# Antibody Fv mutants against an ArsR family transcriptional regulator

Target, a bacterial ArsR family transcriptional regulator: MINKRILDINKALSNATRINILKWLKDPEGNFPPHKDLGHFNDGVCGQNIQIKSGLSQPTISHYLSGMHRAGLLISTRHGKWTYFKRNEKVIKEYLNTLHQEL

Starting Fv, with heavy (HC) and light (LC) chains each numbered sequentially: VH: EVQLVQSGAEVKKPGSSVKVSCKASGGTFRNSAFSWVRQAPGQGLEWMGGILPFYDKTNYAQKFQGRVTITADESTSTAYMELSSLRSEDTAVYYCARTEFGGFYIYSWGQGTLVTVSS VL: NFMLTQPHSVSESPGKTVTISCTRSSGSIDDYYVYWYQQRPGSAPTTVIYRDDKLASGVPDRFSGSIDSSSNSASLTISGLKTEDEADYYCQSYDENPIPLVFGGGTKLTVL

In silico complex, binder last:
Amino acid sequence: MINKRILDINKALSNATRINILKWLKDPEGNFPPHKDLGHFNDGVCGQNIQIKSGLSQPTISHYLSGMHRAGLLISTRHGKWTYFKRNEKVIKEYLNTLHQEL
Amino acid sequence: EVQLVQSGAEVKKPGSSVKVSCKASGGTFRNSAFSWVRQAPGQGLEWMGGILPFYDKTNYAQKFQGRVTITADESTSTAYMELSSLRSEDTAVYYCARTEFGGFYIYSWGQGTLVTVSS
Amino acid sequence: NFMLTQPHSVSESPGKTVTISCTRSSGSIDDYYVYWYQQRPGSAPTTVIYRDDKLASGVPDRFSGSIDSSSNSASLTISGLKTEDEADYYCQSYDENPIPLVFGGGTKLTVL
Repeated sequence: MINKRILDINKALSNATRINILKWLKDPEGNFPPHKDLGHFNDGVCGQNIQIKSGLSQPTISHYLSGMHRAGLLISTRHGKWTYFKRNEKVIKEYLNTLHQEL
Repeated sequence: EVQLVQSGAEVKKPGSSVKVSCKASGGTFRNSAFSWVRQAPGQGLEWMGGILPFYDKTNYAQKFQGRVTITADESTSTAYMELSSLRSEDTAVYYCARTEFGGFYIYSWGQGTLVTVSS
Repeated sequence: NFMLTQPHSVSESPGKTVTISCTRSSGSIDDYYVYWYQQRPGSAPTTVIYRDDKLASGVPDRFSGSIDSSSNSASLTISGLKTEDEADYYCQSYDENPIPLVFGGGTKLTVL
């Protein structure tokens, strides 16, 4: 059954950069340098790392990450003034299963 | 221990170029950002540009765009800054500065390189 | 993009307290960390405060950093002033652009 969440995710992924963000976050160690303060990717990748890799402006990337978070595709965690993002694997799996069943 | 060691002082003529090196030790070179900051006599600190070796990405202050080239050589753990078309106003101490990515915290400063531009 | 404004100079007597301000012209100071550097004559800068209010290694705890959201400014406070504190002090921050470091104009602290 196609519902509002599936449509919201479709809208969030109707952009090549937003798809690439999900792909990069599949392998944080291969795509990003570690942040010195954390030294690991347990809570994902700092938003500034994602912005720099994308080559896009901070307002554009902030808008993209916010929209992907609202759609449920990303989990955000705040440490001080830094926000970290990782994939919401449960939501992504449910989305892919729904598309497989309905399309 | 993280250290930055810069090349020695230089005296240059107007219109020439200078290339300053910054040898980094400690940490993982490609995981850092390197900035170049200059200070004219009696003046404040002025950011010139920087490089992120991990992404092979540079950014330059608009004032220096077209005259400055910043590079990094991971095999020698060395960052470089080249300033061309030198003028007397470019007489300054040039510092390299090392930050971790995403933090903008300068945790290591080079000792500085005096570049004097005189006719 | 933005400027950091510091007083050109401040002075205070040994043993007293001094505060050096650093005002951000655009963007919220709450969204970007502030760093403070000390520079003695003839020397490279050294970090004294990082991430708004954290002391760098080896810095005496009479140095402190703070943020004032209402005035969009940061402050470096030095209590129990000593003559060795006489130096130039710079604040530094950043914005959404990758890599750039923006320095304040610097403040000459005279201890007398």

All structures and outcomes were computed rather than measured, with binding judged by how a prediction model rated each mutant's interface.

## HC phenylalanine 104 to tyrosine; LC tyrosine 94 to tryptophan

In the starting baseline, HC Phe104 (CDR-H3) lay against target Gln48 and Trp82, and LC Tyr94 (CDR-L3) also touched Trp82. The pair was predicted to be neutral and was not kept. HC Tyr104 made no steady contact, while LC Trp94 still met target Trp82. A new hydrogen bond from HC Tyr55 to the target Asn49 backbone may have offset the loss.

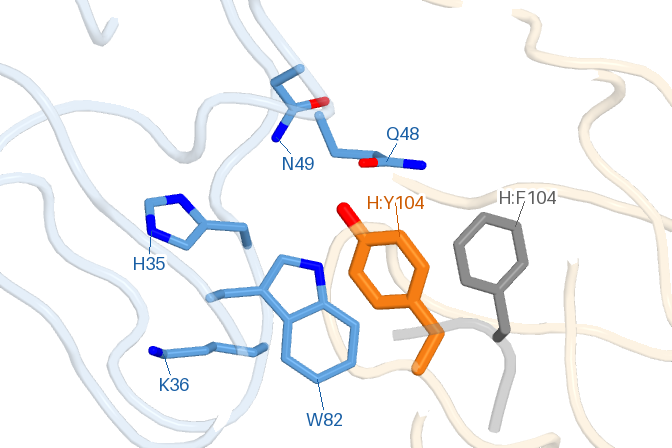
HC phenylalanine 104 (gray) to tyrosine (orange), with target Gln48 and Trp82 in blue. Here and below, any dashes link polar atoms that lie close in one sampled model; the text follows the consensus of the predictions, so the two can differ.

## LC tyrosine 33 to glycine

LC Tyr33 (CDR-L1) rested on target Lys81 and Trp82 and hydrogen-bonded to the Lys81 backbone. This mutant scored far below the baseline and could not be placed reliably on the target. Glycine has no side chain, so the tyrosine was probably an anchor.

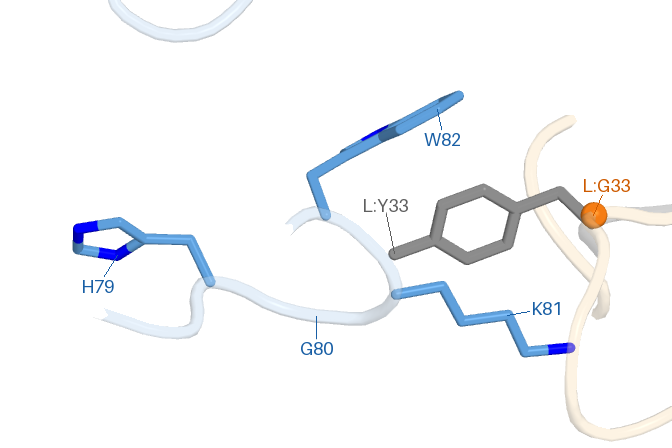
LC tyrosine 33 to glycine, beside target Lys81 and Trp82.

## HC phenylalanine 101 to serine, glycine 102 to histidine, glycine 103 to tyrosine; LC aspartate 30 to tyrosine

HC Phe101 (CDR-H3) contacted target Pro33, Asn49 and Ile52, whereas the glycines and LC Asp30 (CDR-L1) only grazed the target. The mutant scored level with the baseline and was set aside. HC Ser101 retained only target Pro33, and HC His102 and Tyr103 added little. LC Tyr30 gained a backbone hydrogen bond to target Lys81, perhaps balancing lost packing around Ile52.

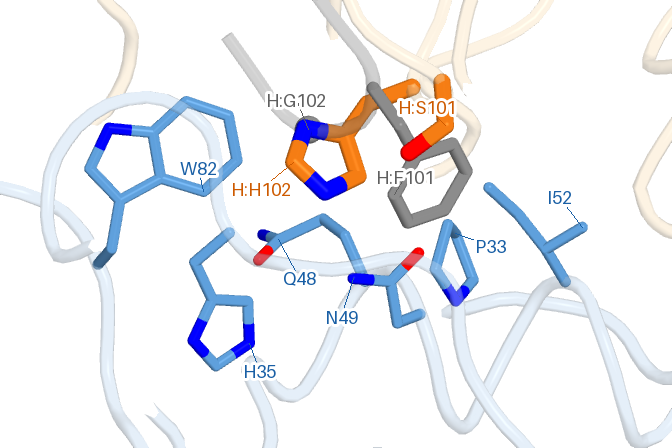
HC phenylalanine 101 to serine and glycine 102 to histidine, near target Pro33 and Ile52.

## HC tyrosine 55 to lysine; LC tyrosine 33 to phenylalanine

HC Tyr55 (CDR-H2) touched target Pro33, Ile52 and Lys53, while LC Tyr33 held target Lys81 and Trp82. The edits were predicted to be strongly deleterious, and no dependable complex emerged. A positive charge near target Lys53, the lost HC ring or the missing LC hydroxyl could each have been responsible.

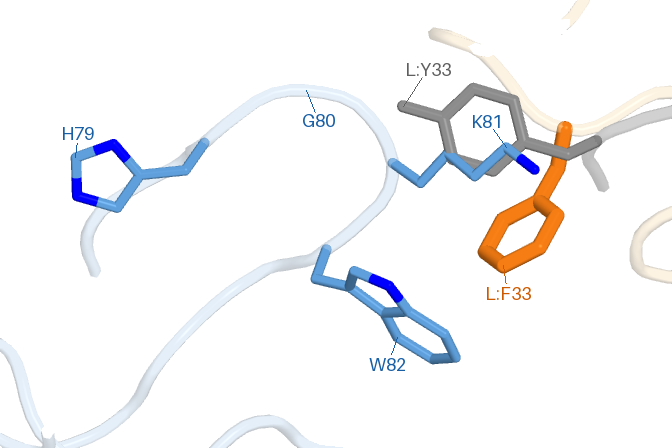
LC tyrosine 33 to phenylalanine, with target Lys81 and Trp82.

## HC glutamate 100 to aspartate, phenylalanine 101 to serine, glycine 102 to valine, tyrosine 105 to serine

Within CDR-H3, HC Glu100 touched target Lys36, and HC Phe101 covered target Pro33, Asn49 and Ile52. HC Gly102 made only glancing contacts, and HC Tyr105 no steady ones. The mutant scored above the baseline and replaced it.

HC Val102 packed against target Gln48, Asn49, Ile52 and Trp82, HC Ser101 kept target Pro33, and the other two made little or no contact. The compact, branched valine plausibly took over the phenylalanine's packing, although it was never tested alone.

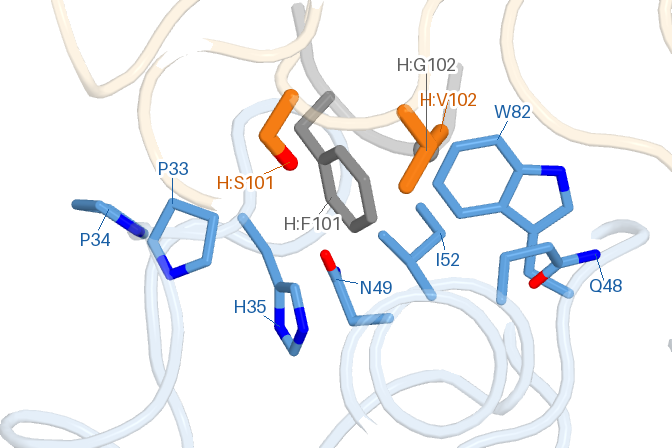
HC phenylalanine 101 to serine and glycine 102 to valine, among target Pro33, Gln48, Asn49, Ile52 and Trp82.

## LC aspartate 31 to tryptophan, tyrosine 33 to tryptophan

In CDR-L1, LC Asp31 brushed target Arg78 and Lys81, and LC Tyr33 bonded to the target Lys81 backbone. The result fell far below the baseline. LC Trp31 hardly reached the target, and LC Trp33 covered target Gly80, Lys81 and Trp82 without the hydrogen bond. Bulk apparently could not replace that bond, the negative charge near basic residues, or both.

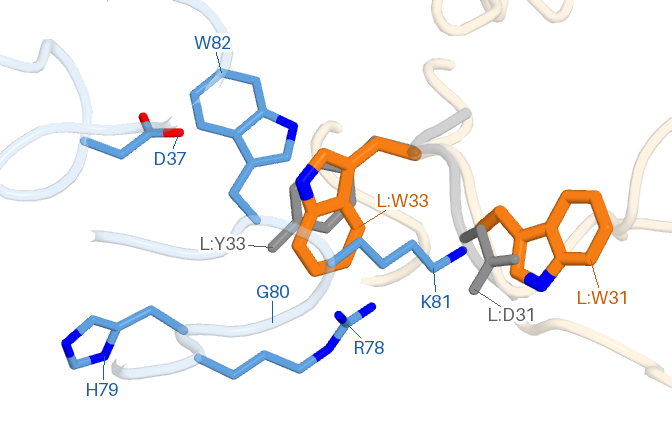
LC aspartate 31 and tyrosine 33 to tryptophan, near target Arg78, Lys81 and Trp82.

## HC tyrosine 107 to glutamate; LC tyrosine 33 to asparagine, tyrosine 94 to leucine, glutamate 96 to serine

HC Tyr107 (CDR-H3) touched target Lys36, and LC Tyr33 held target Lys81 and Trp82. In CDR-L3, LC Tyr94 hydrogen-bonded to target Trp82 and LC Glu96 met target Gln58. The combination was predicted to be highly deleterious.

HC Glu107 formed a salt bridge with target Lys36, and LC Ser96 kept its contact. However, LC Asn33, LC Leu94 and HC Phe104 all lost their hold on target Trp82, which probably outweighed the gain.

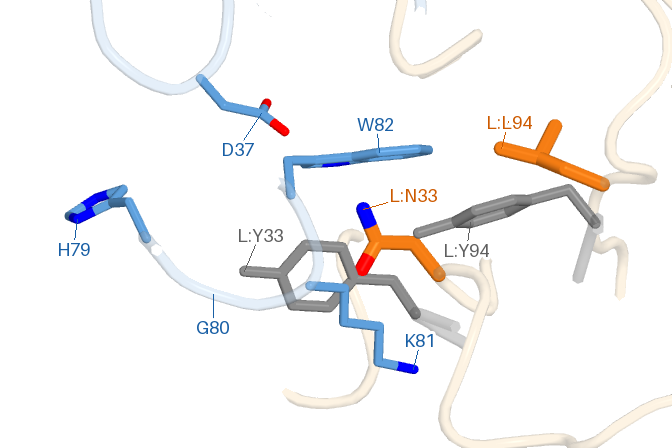
LC tyrosine 33 to asparagine and tyrosine 94 to leucine, around target Lys81 and Trp82.

## LC arginine 51 to serine, tyrosine 94 to phenylalanine

LC Arg51 (CDR-L2) formed a salt bridge with target Asp37, and LC Tyr94 a hydrogen bond with target Trp82. This pair scored below the baseline. LC Ser51 scarcely reached its partner, and LC Phe94 offered only packing. Either lost polar interaction could explain the drop.

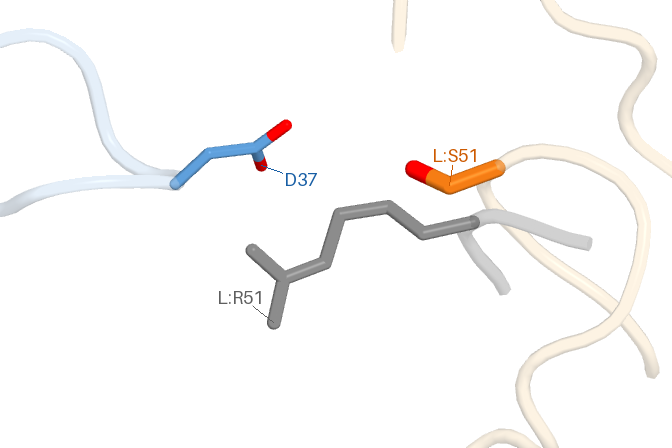
LC arginine 51 to serine, opposite target Asp37.

## HC phenylalanine 54 to valine, phenylalanine 104 to aspartate

HC Phe54 (CDR-H2) lay across target Asn31, Phe32 and Pro33, and HC Phe104 against target Gln48 and Trp82. Scoring far below the baseline, the mutant had no trustworthy binding geometry. Removing both rings likely cost too much nonpolar packing.

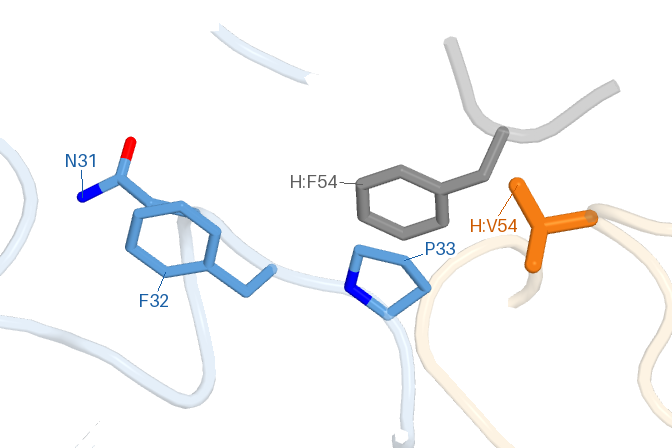
HC phenylalanine 54 to valine, beside target Asn31, Phe32 and Pro33.

## HC phenylalanine 54 to methionine

Here only the ring covering target Asn31, Phe32 and Pro33 was replaced. The edit was predicted to be strongly deleterious. HC Met54 touched the same residues, and LC Glu96 gained a hydrogen bond to target Gln58, so the contacts did not explain the result. A flat, rigid ring may suit this loop better than a flexible chain.

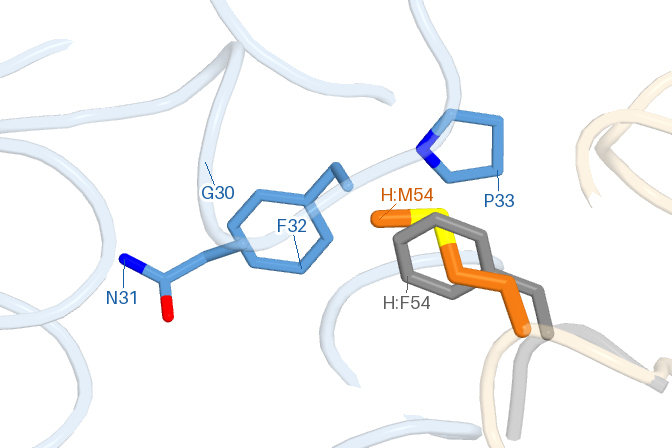
HC phenylalanine 54 to methionine, with target Asn31, Phe32 and Pro33.

## HC tyrosine 107 to tryptophan; LC tyrosine 94 to glutamate

HC Tyr107 leaned on target Lys36, and LC Tyr94 hydrogen-bonded to target Trp82. Together the edits were predicted to be beneficial, and both entered the baseline.

HC Trp107 stayed on target Lys36, while LC Glu94 both bonded to and packed against target Trp82. New hydrogen bonds joined HC Ser101 to target Asn49 and LC Asn97 to target Gln51, although HC Phe104 lost its contacts. The gain may have come from this wider resettling, and neither edit could be credited alone.

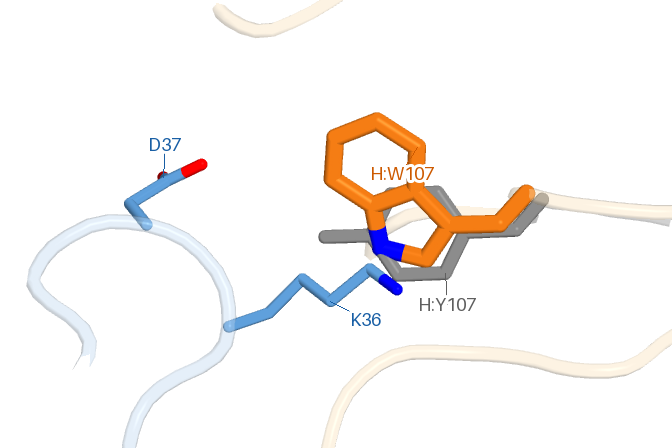
HC tyrosine 107 to tryptophan, near target Lys36 and Asp37.

## HC serine 105 to tyrosine

HC Ser105 (CDR-H3) had no stable target contact. Restoring the starting tyrosine scored above the baseline, and the edit was carried forward. HC Tyr105 joined HC Trp107 against target Lys36, probably helping because aromatic faces suit lysine's long hydrocarbon stem and charged tip.

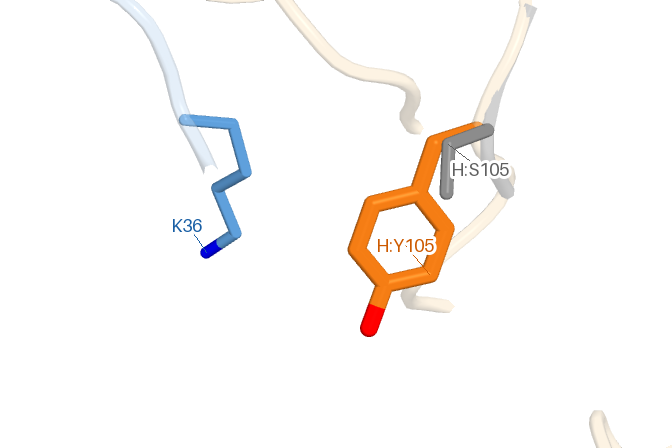
HC serine 105 to tyrosine, beside target Lys36.

## HC tryptophan 107 to glutamate; LC asparagine 97 to aspartate

HC Trp107 rested on target Lys36, and LC Asn97 (CDR-L3) hydrogen-bonded to target Gln51. The mutant was predicted to be deleterious. LC Asp97 kept its bond and HC Glu107 added a salt bridge to target Lys36, but HC Ser101 lost its bond to target Asn49. Charge pairing again seemed a poor substitute for a ring, though this glutamate was never tested alone.

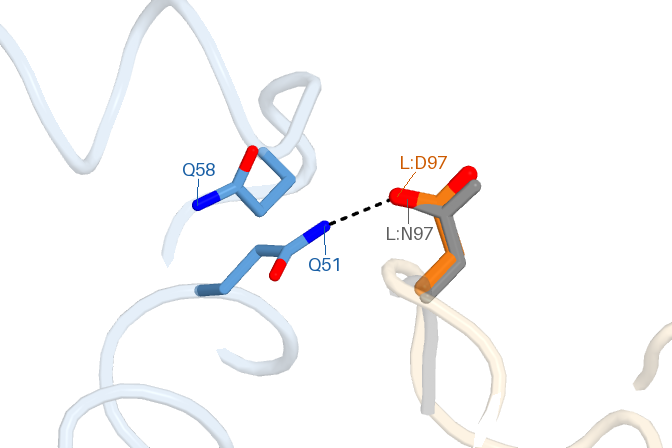
LC asparagine 97 to aspartate, with target Gln51 and Gln58.

## HC serine 101 to proline; LC aspartate 30 to glycine, tyrosine 33 to asparagine, glutamate 96 to serine

HC Ser101 hydrogen-bonded to target Asn49, LC Tyr33 covered target Gly80 through Trp82, and LC Asp30 and Glu96 were peripheral. These edits scored far below the baseline. HC Pro101, which cannot donate a hydrogen bond, kept only target Pro33, and LC Asn33 barely reached its partners. LC Gly30 gained a backbone bond to target Lys81, apparently too little to compensate.

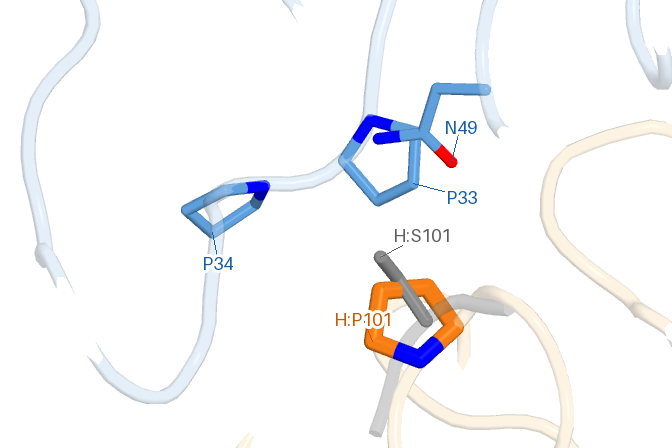
HC serine 101 to proline, near target Pro33 and Asn49.

## HC tyrosine 55 to leucine, aspartate 100 to tyrosine; LC tyrosine 33 to glutamate, glutamate 94 to tryptophan

HC Tyr55, LC Tyr33 and LC Glu94 hydrogen-bonded to target Asn49, Lys81 and Trp82, respectively, and HC Asp100 touched target Lys36. The set was predicted to be severely deleterious, leaving the antibody's placement uncertain. Disturbing several bonded, packed positions together was the likely cause.

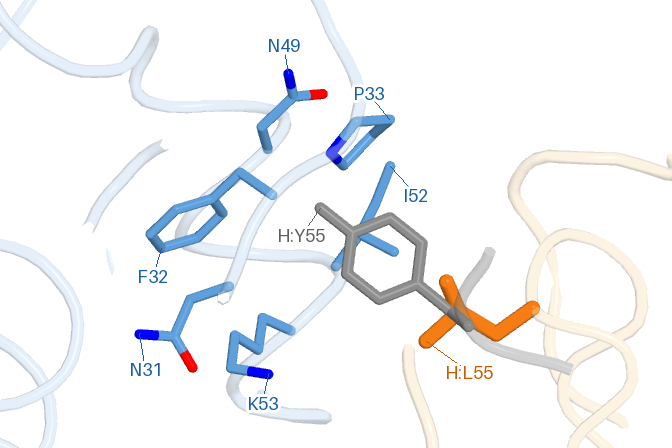
HC tyrosine 55 to leucine, among target Pro33, Asn49, Ile52 and Lys53.

## What the predictions favored

The best design came from the HC serine 105 to tyrosine mutant and scored far above the start, with a confidently modelled interface. It differed from the start by HC Asp100, Ser101, Val102 and Trp107, and LC Glu94.

Final sequence: VH: EVQLVQSGAEVKKPGSSVKVSCKASGGTFRNSAFSWVRQAPGQGLEWMGGILPFYDKTNYAQKFQGRVTITADESTSTAYMELSSLRSEDTAVYYCARTDSVGFYIWSWGQGTLVTVSS VL: NFMLTQPHSVSESPGKTVTISCTRSSGSIDDYYVYWYQQRPGSAPTTVIYRDDKLASGVPDRFSGSIDSSSNSASLTISGLKTEDEADYYCQSEDENPIPLVFGGGTKLTVL

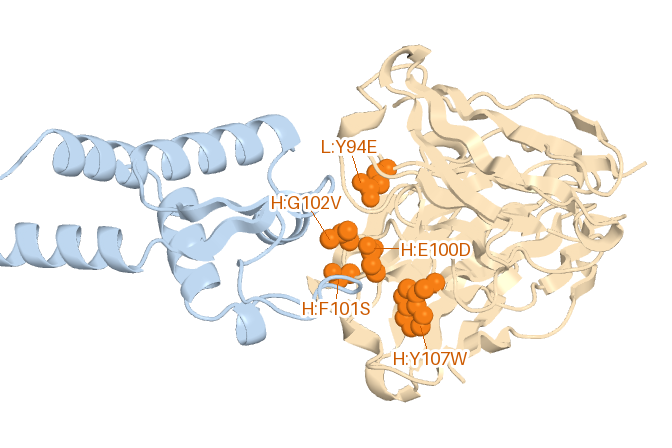
The final complex, with the target pale blue, the binder pale orange and side chains differing from the start as orange spheres.

Single edits gave the clearest support to three aromatics: LC Tyr33 on target Lys81 and Trp82, HC Phe54 on target Asn31 through Pro33, and HC Tyr105 on target Lys36.

Combined edits suggested a preference for HC Tyr55, a small polar HC Ser101 and a branched HC Val102 around target Asn49 and Ile52. They also favored a large ring at HC 107, a hydrogen-bond acceptor at LC 94 for target Trp82, and a positive LC Arg51 opposite target Asp37.

The predictions disfavored every mutant that replaced LC Tyr33 or HC Phe54 and, less conclusively, those that replaced HC Tyr55 or traded the ring at HC 107 for a salt bridge.